Interviewer: The target is a cupin domain-containing protein from Bacteroidota.

Target sequence: MKTLLISYAILASSLSGQLFAQHEHAATSSSPMKVSRTIILQQLLAEKGIDNREGQMLIVDYPPNSSSPAHRHPCPTFGYILEGEIESVFEGKTHVYKKGDSFYEFTNGLHSSARNTSSTVPAKLLVFFLAEPGKPTSVPEK

Starting nanobody, numbered sequentially along the chain: QVQLQESGGGLVQAGGSLRLSCAASGSNLSNSRMGWYRQAPGKQREFVAISQGDITKYAGSVKGRFTISRDNAKNTVYLQMNSLEPEDTAVYYCNVLDLQKEYWGQGTQVTVSA

Designer: All structures and binding outcomes here come from computation, not from measurement.

Interviewer: Round 1 makes I50A and E102F in the nanobody. Ile50, in CDR2, rests against target Leu44 and Pro133, while Glu102, in CDR3, has no stable contact. What happens?

Designer: The pair ranks worse than the start, with no reliable pose. Alanine may leave a gap beside target Leu44, but the substitutions' effects cannot be separated.

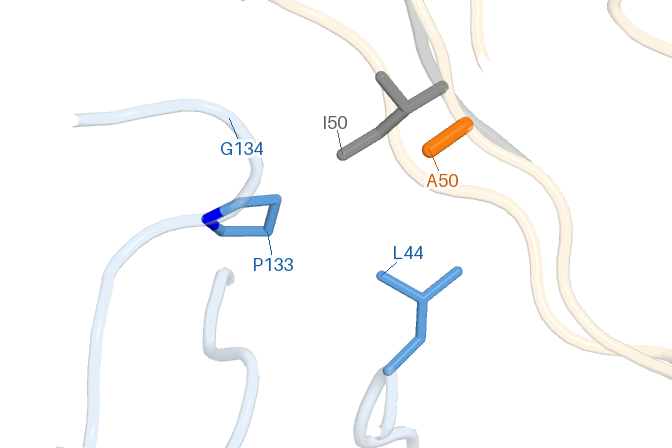
I50A near target Leu44 and Pro133, with the old side chain gray, the new one orange and target residues blue. Throughout, dashed lines are the polar contacts of just the one model drawn; some don't hold up in repeat predictions, and the text doesn't count them.

Interviewer: Round 2 returns to the start for R33Q and L97Y. Arg33, in CDR1, touches target Gln42 and Leu44 and forms a salt bridge with Glu54. Leu97, in CDR3, meets target Gln42.

Designer: This is predicted to be strongly deleterious, and the binder's placement is uncertain. Glutamine is uncharged, so losing the salt bridge is a plausible cause.

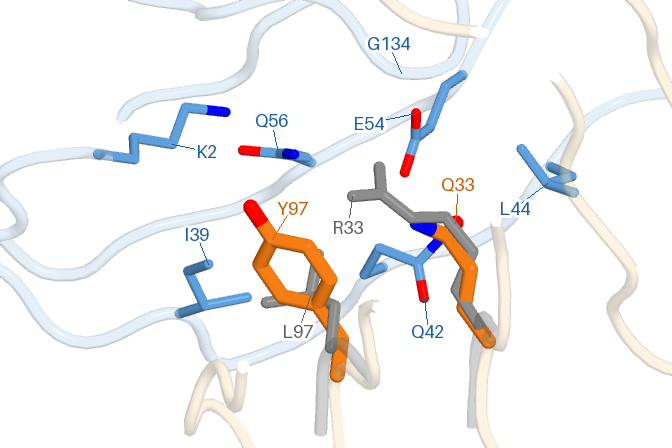
R33Q and L97Y with target Ile39, Gln42, Leu44 and Glu54.

Interviewer: Round 3 combines I50T and E102Y, again changing the isoleucine against target Leu44 and Pro133 and the free glutamate.

Designer: It ranks far worse, without a dependable pose. Threonine's hydroxyl may be unwelcome among those nonpolar neighbors.

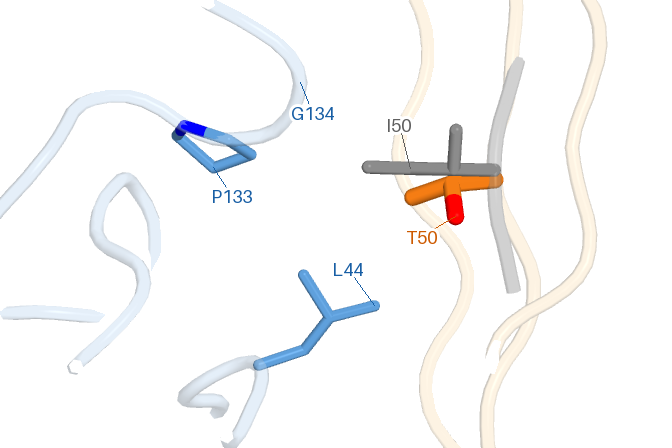
I50T beside target Leu44 and Pro133.

Interviewer: What about I50L and E102R, at the same positions, in round 4?

Designer: The variant ranks far worse and cannot be placed with confidence. Leucine is just as hydrophobic but branches differently, so shape may matter. The charge reversal at 102 could also be responsible.

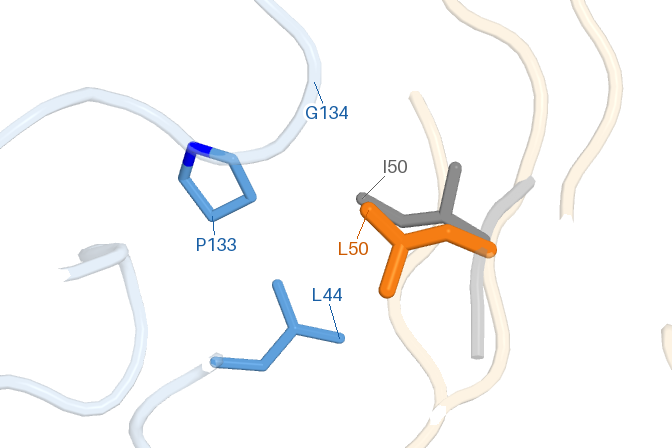
I50L near target Leu44 and Pro133.

Interviewer: Round 5 has R33H and L99Y. Arg33 pairs with target Glu54, and Leu99, in CDR3, lies against target Leu41.

Designer: These are predicted to be strongly deleterious, and no convincing pose emerges. Histidine is shorter and usually neutral, probably a poor partner for the glutamate.

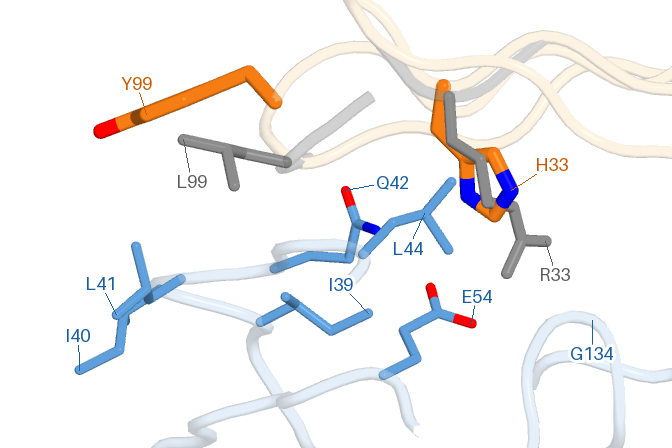
R33H and L99Y with target Leu41, Gln42 and Glu54.

Interviewer: Round 6 puts rings in place of the salt-bridging arginine and the free glutamate: R33Y and E102F.

Designer: That ranks far worse, with the pose unresolved. Tyrosine has length but no positive charge, consistent with position 33 needing one.

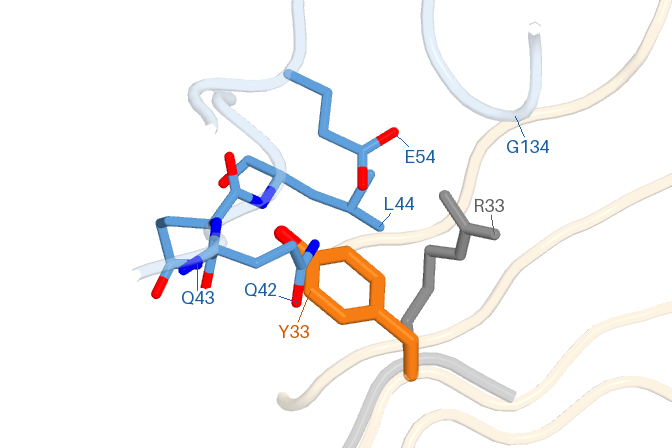
R33Y near target Gln42, Leu44 and Glu54.

Interviewer: Round 7 makes S51F and E102D. Ser51, in CDR2, only grazes target Leu44, and Glu102 has no regular partner.

Designer: The design ranks worse and lacks a trustworthy pose. A ring may crowd the serine's space, though no contacts are available to support that.

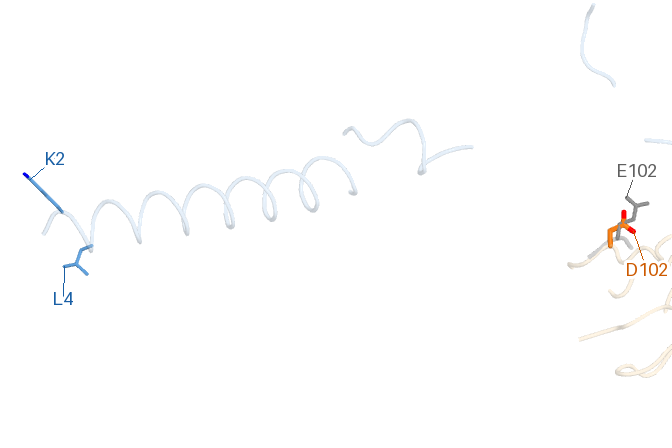
E102D with target Lys2 and Leu4.

Interviewer: Round 8 brings Q52T and L99I. Gln52, in CDR2, hydrogen-bonds to target Gln42 and to the backbone of Gln42 and Leu44, and lies along Gln43 and Leu44. Leu99 touches target Leu41.

Designer: The change is predicted to be strongly deleterious, leaving the placement in doubt. Threonine is polar but probably too short to reproduce the amide's bonds to that strand.

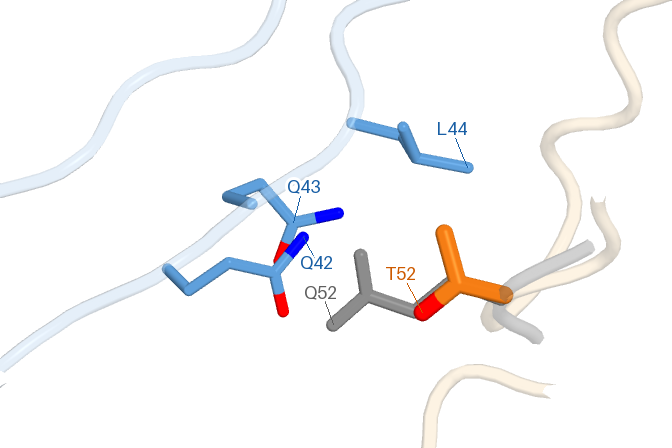
Q52T beside target Gln42, Gln43 and Leu44.

Interviewer: Round 9 replaces that hydrogen-bonding glutamine through Q52V and adds I55L. Ile55, also in CDR2, sits on target Leu44 and Ala46.

Designer: It ranks far worse, again with no reliable pose. Valine's side chain cannot hydrogen-bond, and the reshaping at 55 may contribute. The start remains the best design so far.

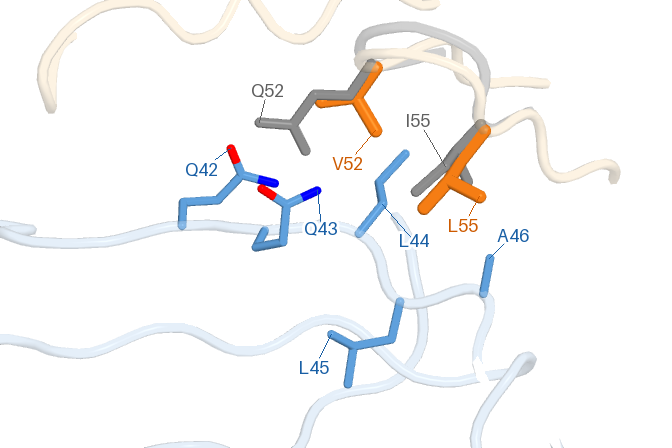
Q52V and I55L along target Gln42 to Ala46.

Interviewer: Round 10 pairs I50A with L97F. Ile50 contacts target Leu44 and Pro133, and Leu97 contacts Gln42.

Designer: This ranks better, and both substitutions carry forward. The pose shifts: Phe97 spreads over target Ile39, Ile40, Leu41 and Gln42, while Ala50 keeps only Leu44. Framework Phe47 gains target Pro133, and CDR3 Gln100 reaches Ile40. Arg33 leaves target Leu44, and the hydrogen bonds from Tyr37 to the target's Gly134 backbone and from Gln52 to Gln42 disappear, though Gln52 keeps its backbone bonds.

The broad ring plausibly covers the strand better than leucine. Since I50A ranks worse alongside E102F, its partner seems to matter, but neither substitution here is isolated.

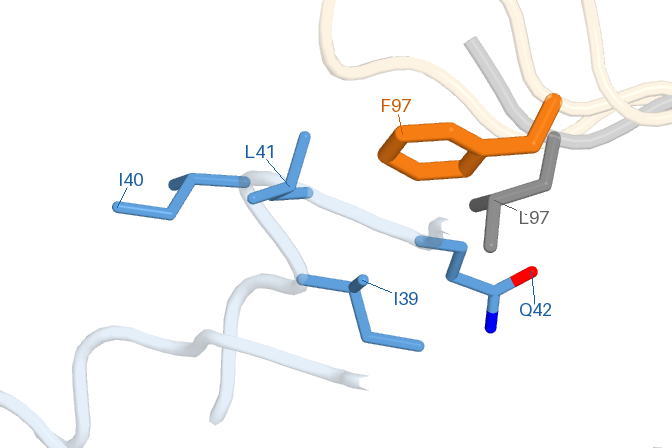
L97F with target Ile39, Ile40, Leu41 and Gln42.

Interviewer: Round 11 adds K101R and Y103V, at CDR3 positions without lasting target contacts.

Designer: They are predicted to be about neutral and are not kept. The pose moves, but neither new side chain engages the target, which may explain the indifference.

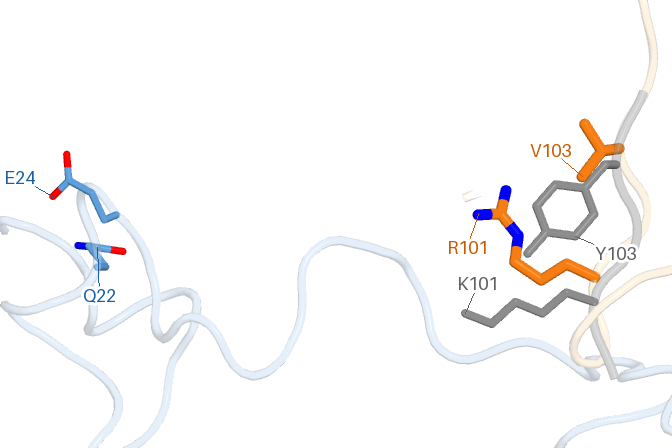
K101R and Y103V with target Gln22 and Glu24.

Interviewer: Round 12 makes L99N and E102F. In the current pose, Leu99 has no stable contact and Glu102 just brushes target Gln42.

Designer: The pair is predicted to be beneficial and enters the best design so far. Phe102 settles against target Ile39 and Gln42, while Asn99 stays free. Gln100 gains target Thr38, and Phe97 loses Ile40. Arg33 stops pressing against target Glu54 but keeps the salt bridge.

E102F appears in worse-ranked variants of the start, so the shifted pose may be what gives its ring a surface to cover. Removing an unused hydrophobic side chain at 99 could also help.

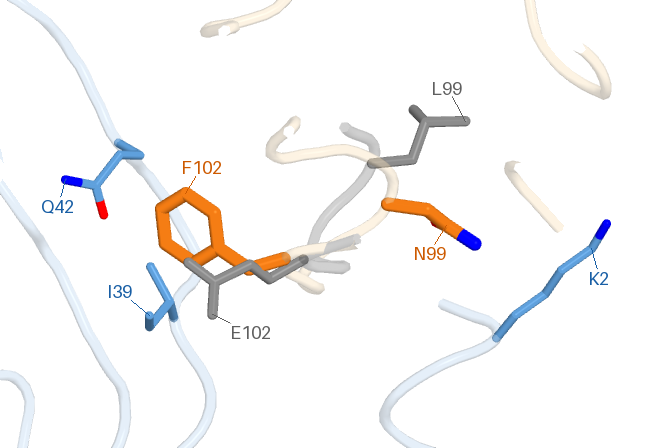
E102F and L99N with target Ile39 and Gln42.

Interviewer: Round 13 changes CDR1 with L29V and S32K. Neither original residue consistently touches the target.

Designer: The variant ranks better, so both stay. The new residues make no regular contact either, and the interface does not explain the gain.

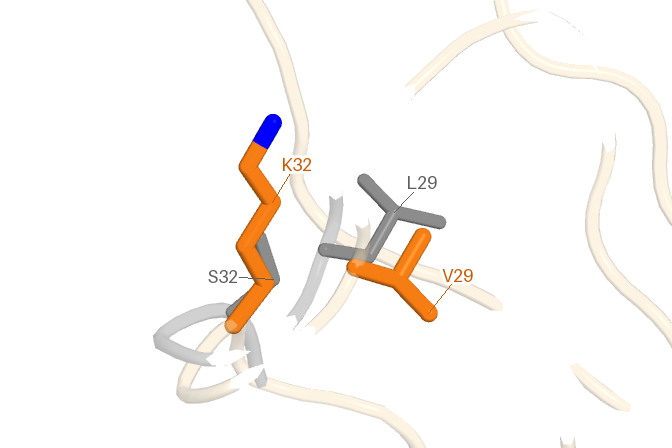
L29V and S32K, with no target residue close enough to draw.

Interviewer: Round 14 has K57Y and F97L. Lys57, in CDR2, lies against target Leu44 and Pro133 and hydrogen-bonds to the backbone of Leu45 and Asp51. Phe97 covers target Ile39 and Gln42.

Designer: This is predicted to be strongly deleterious, with no credible pose. Lysine offers a flexible nonpolar stem and an amino tip for backbone carbonyls, which rigid tyrosine probably cannot mimic. Losing the ring at 97 may also cost.

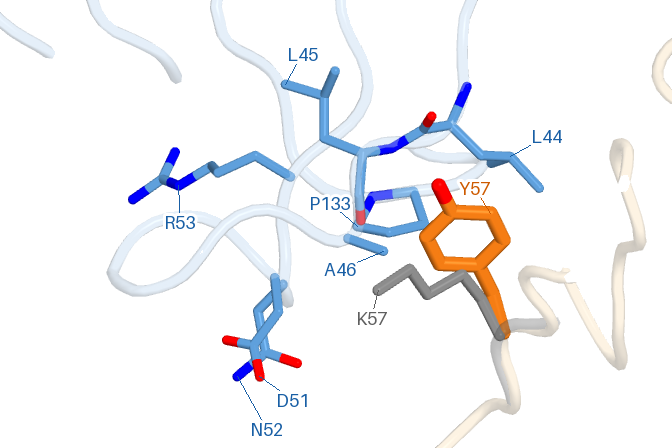
K57Y near target Leu44, Leu45, Asp51 and Pro133.

Interviewer: Round 15 makes R33V and F102L. Both old residues now touch target Gln42, and Arg33 still pairs with Glu54.

Designer: It ranks far worse, and the placement is uncertain. Like every other replacement tried at 33, valine gives up the charge, although the smaller residue at 102 may share the blame.

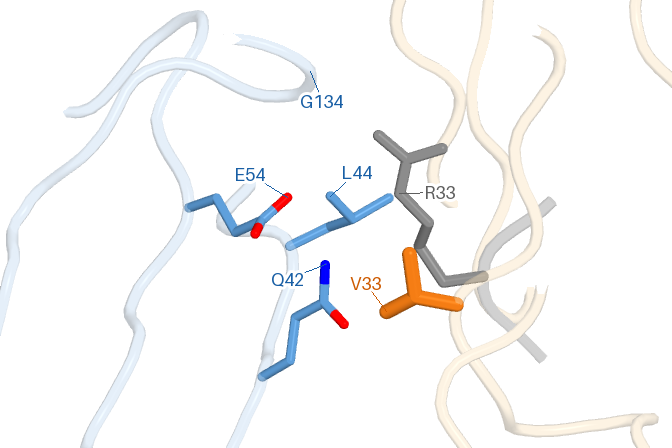
R33V with target Gln42, Leu44 and Glu54.

Interviewer: Round 16 uses I55L and F97L, changing the residues on target Leu44 and Ala46 and on Ile39 and Gln42, respectively.

Designer: These are predicted to be strongly deleterious. Yet both leucines keep those neighbors, and Leu97 adds target Leu41. The contacts do not account for the drop, though a subtler loss of fit might.

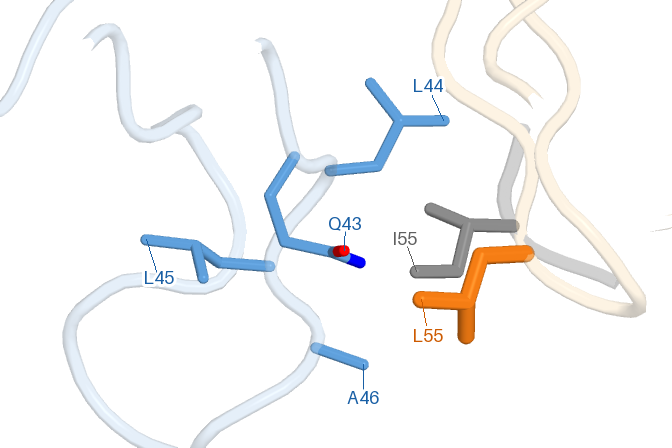
I55L beside target Leu44 and Ala46.

Interviewer: Round 17 combines F97Y and F102G. Both phenylalanines meet target Gln42, and Phe97 also meets Ile39.

Designer: The result ranks far worse. The pose shifts, Tyr97 retains only target Ile39, Gly102 has no stable contact, and Arg33 regains target Leu44. Losing the aromatic cover over target Gln42 is a likely reason.

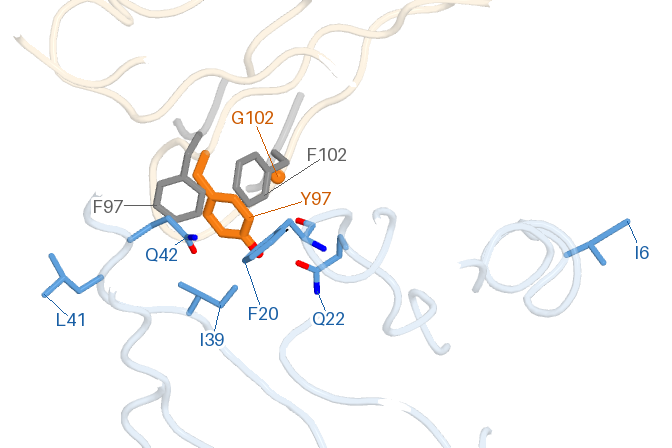
F97Y and F102G with target Ile39, Leu41 and Gln42.

Interviewer: Round 18 makes I55E and K101N. Ile55 rests on target Leu44 and Ala46, while Lys101 has no regular partner.

Designer: That is predicted to be strongly deleterious, without a dependable pose. A carboxylate probably suits this nonpolar patch poorly.

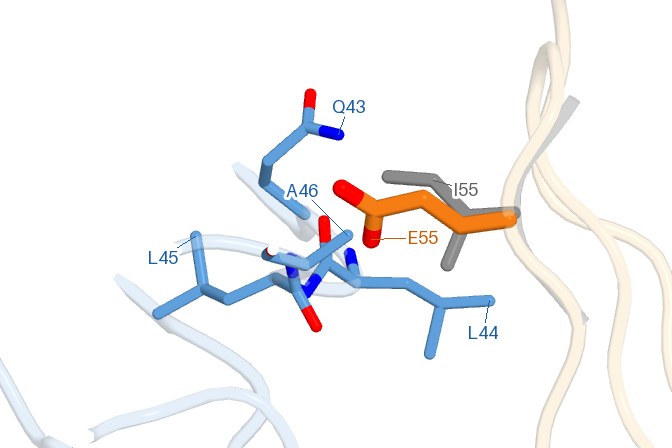
I55E near target Leu44 and Ala46.

Interviewer: Which design is best overall?

Designer: The one from round 13, carrying L29V, S32K, I50A, L97F, L99N and E102F. It ranks far better than the start, and its predicted interface is moderately confident.

Final sequence: QVQLQESGGGLVQAGGSLRLSCAASGSNVSNKRMGWYRQAPGKQREFVAASQGDITKYAGSVKGRFTISRDNAKNTVYLQMNSLEPEDTAVYYCNVFDNQKFYWGQGTQVTVSA

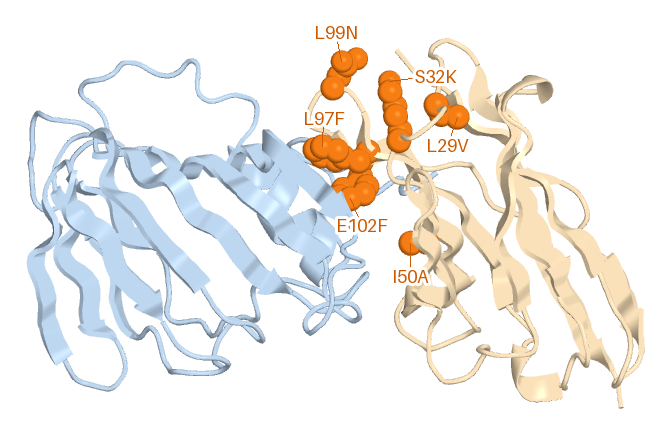
The final complex, with the target pale blue, the binder pale orange and side chains that differ from the start as orange spheres.

Interviewer: What does this target want from a binder?

Designer: The predictions favor covering the target strand around Ile39, Gln42 and Leu44. Binder Phe97 and Phe102 supply flat, nonpolar rings near target Gln42, with Gln100 reaching Thr38. Around target Leu44, they favor isoleucine at binder position 55 and, in the pose with Phe97, a small alanine at 50. Binder Phe47 covers target Pro133 and Gly134.

Long polar side chains appear to anchor the binder: Arg33 pairs its charge with target Glu54, Gln52 offers an amide to the strand's backbone, and Lys57 bonds to the backbone of target Leu45 and Asp51.

The predictions argue against removing the charge at 33, shortening 52, putting a ring at 57, swapping 55 for leucine or glutamate, or giving up the phenylalanines at 97 and 102. Every substitution comes with a partner, so each of these preferences remains an inference.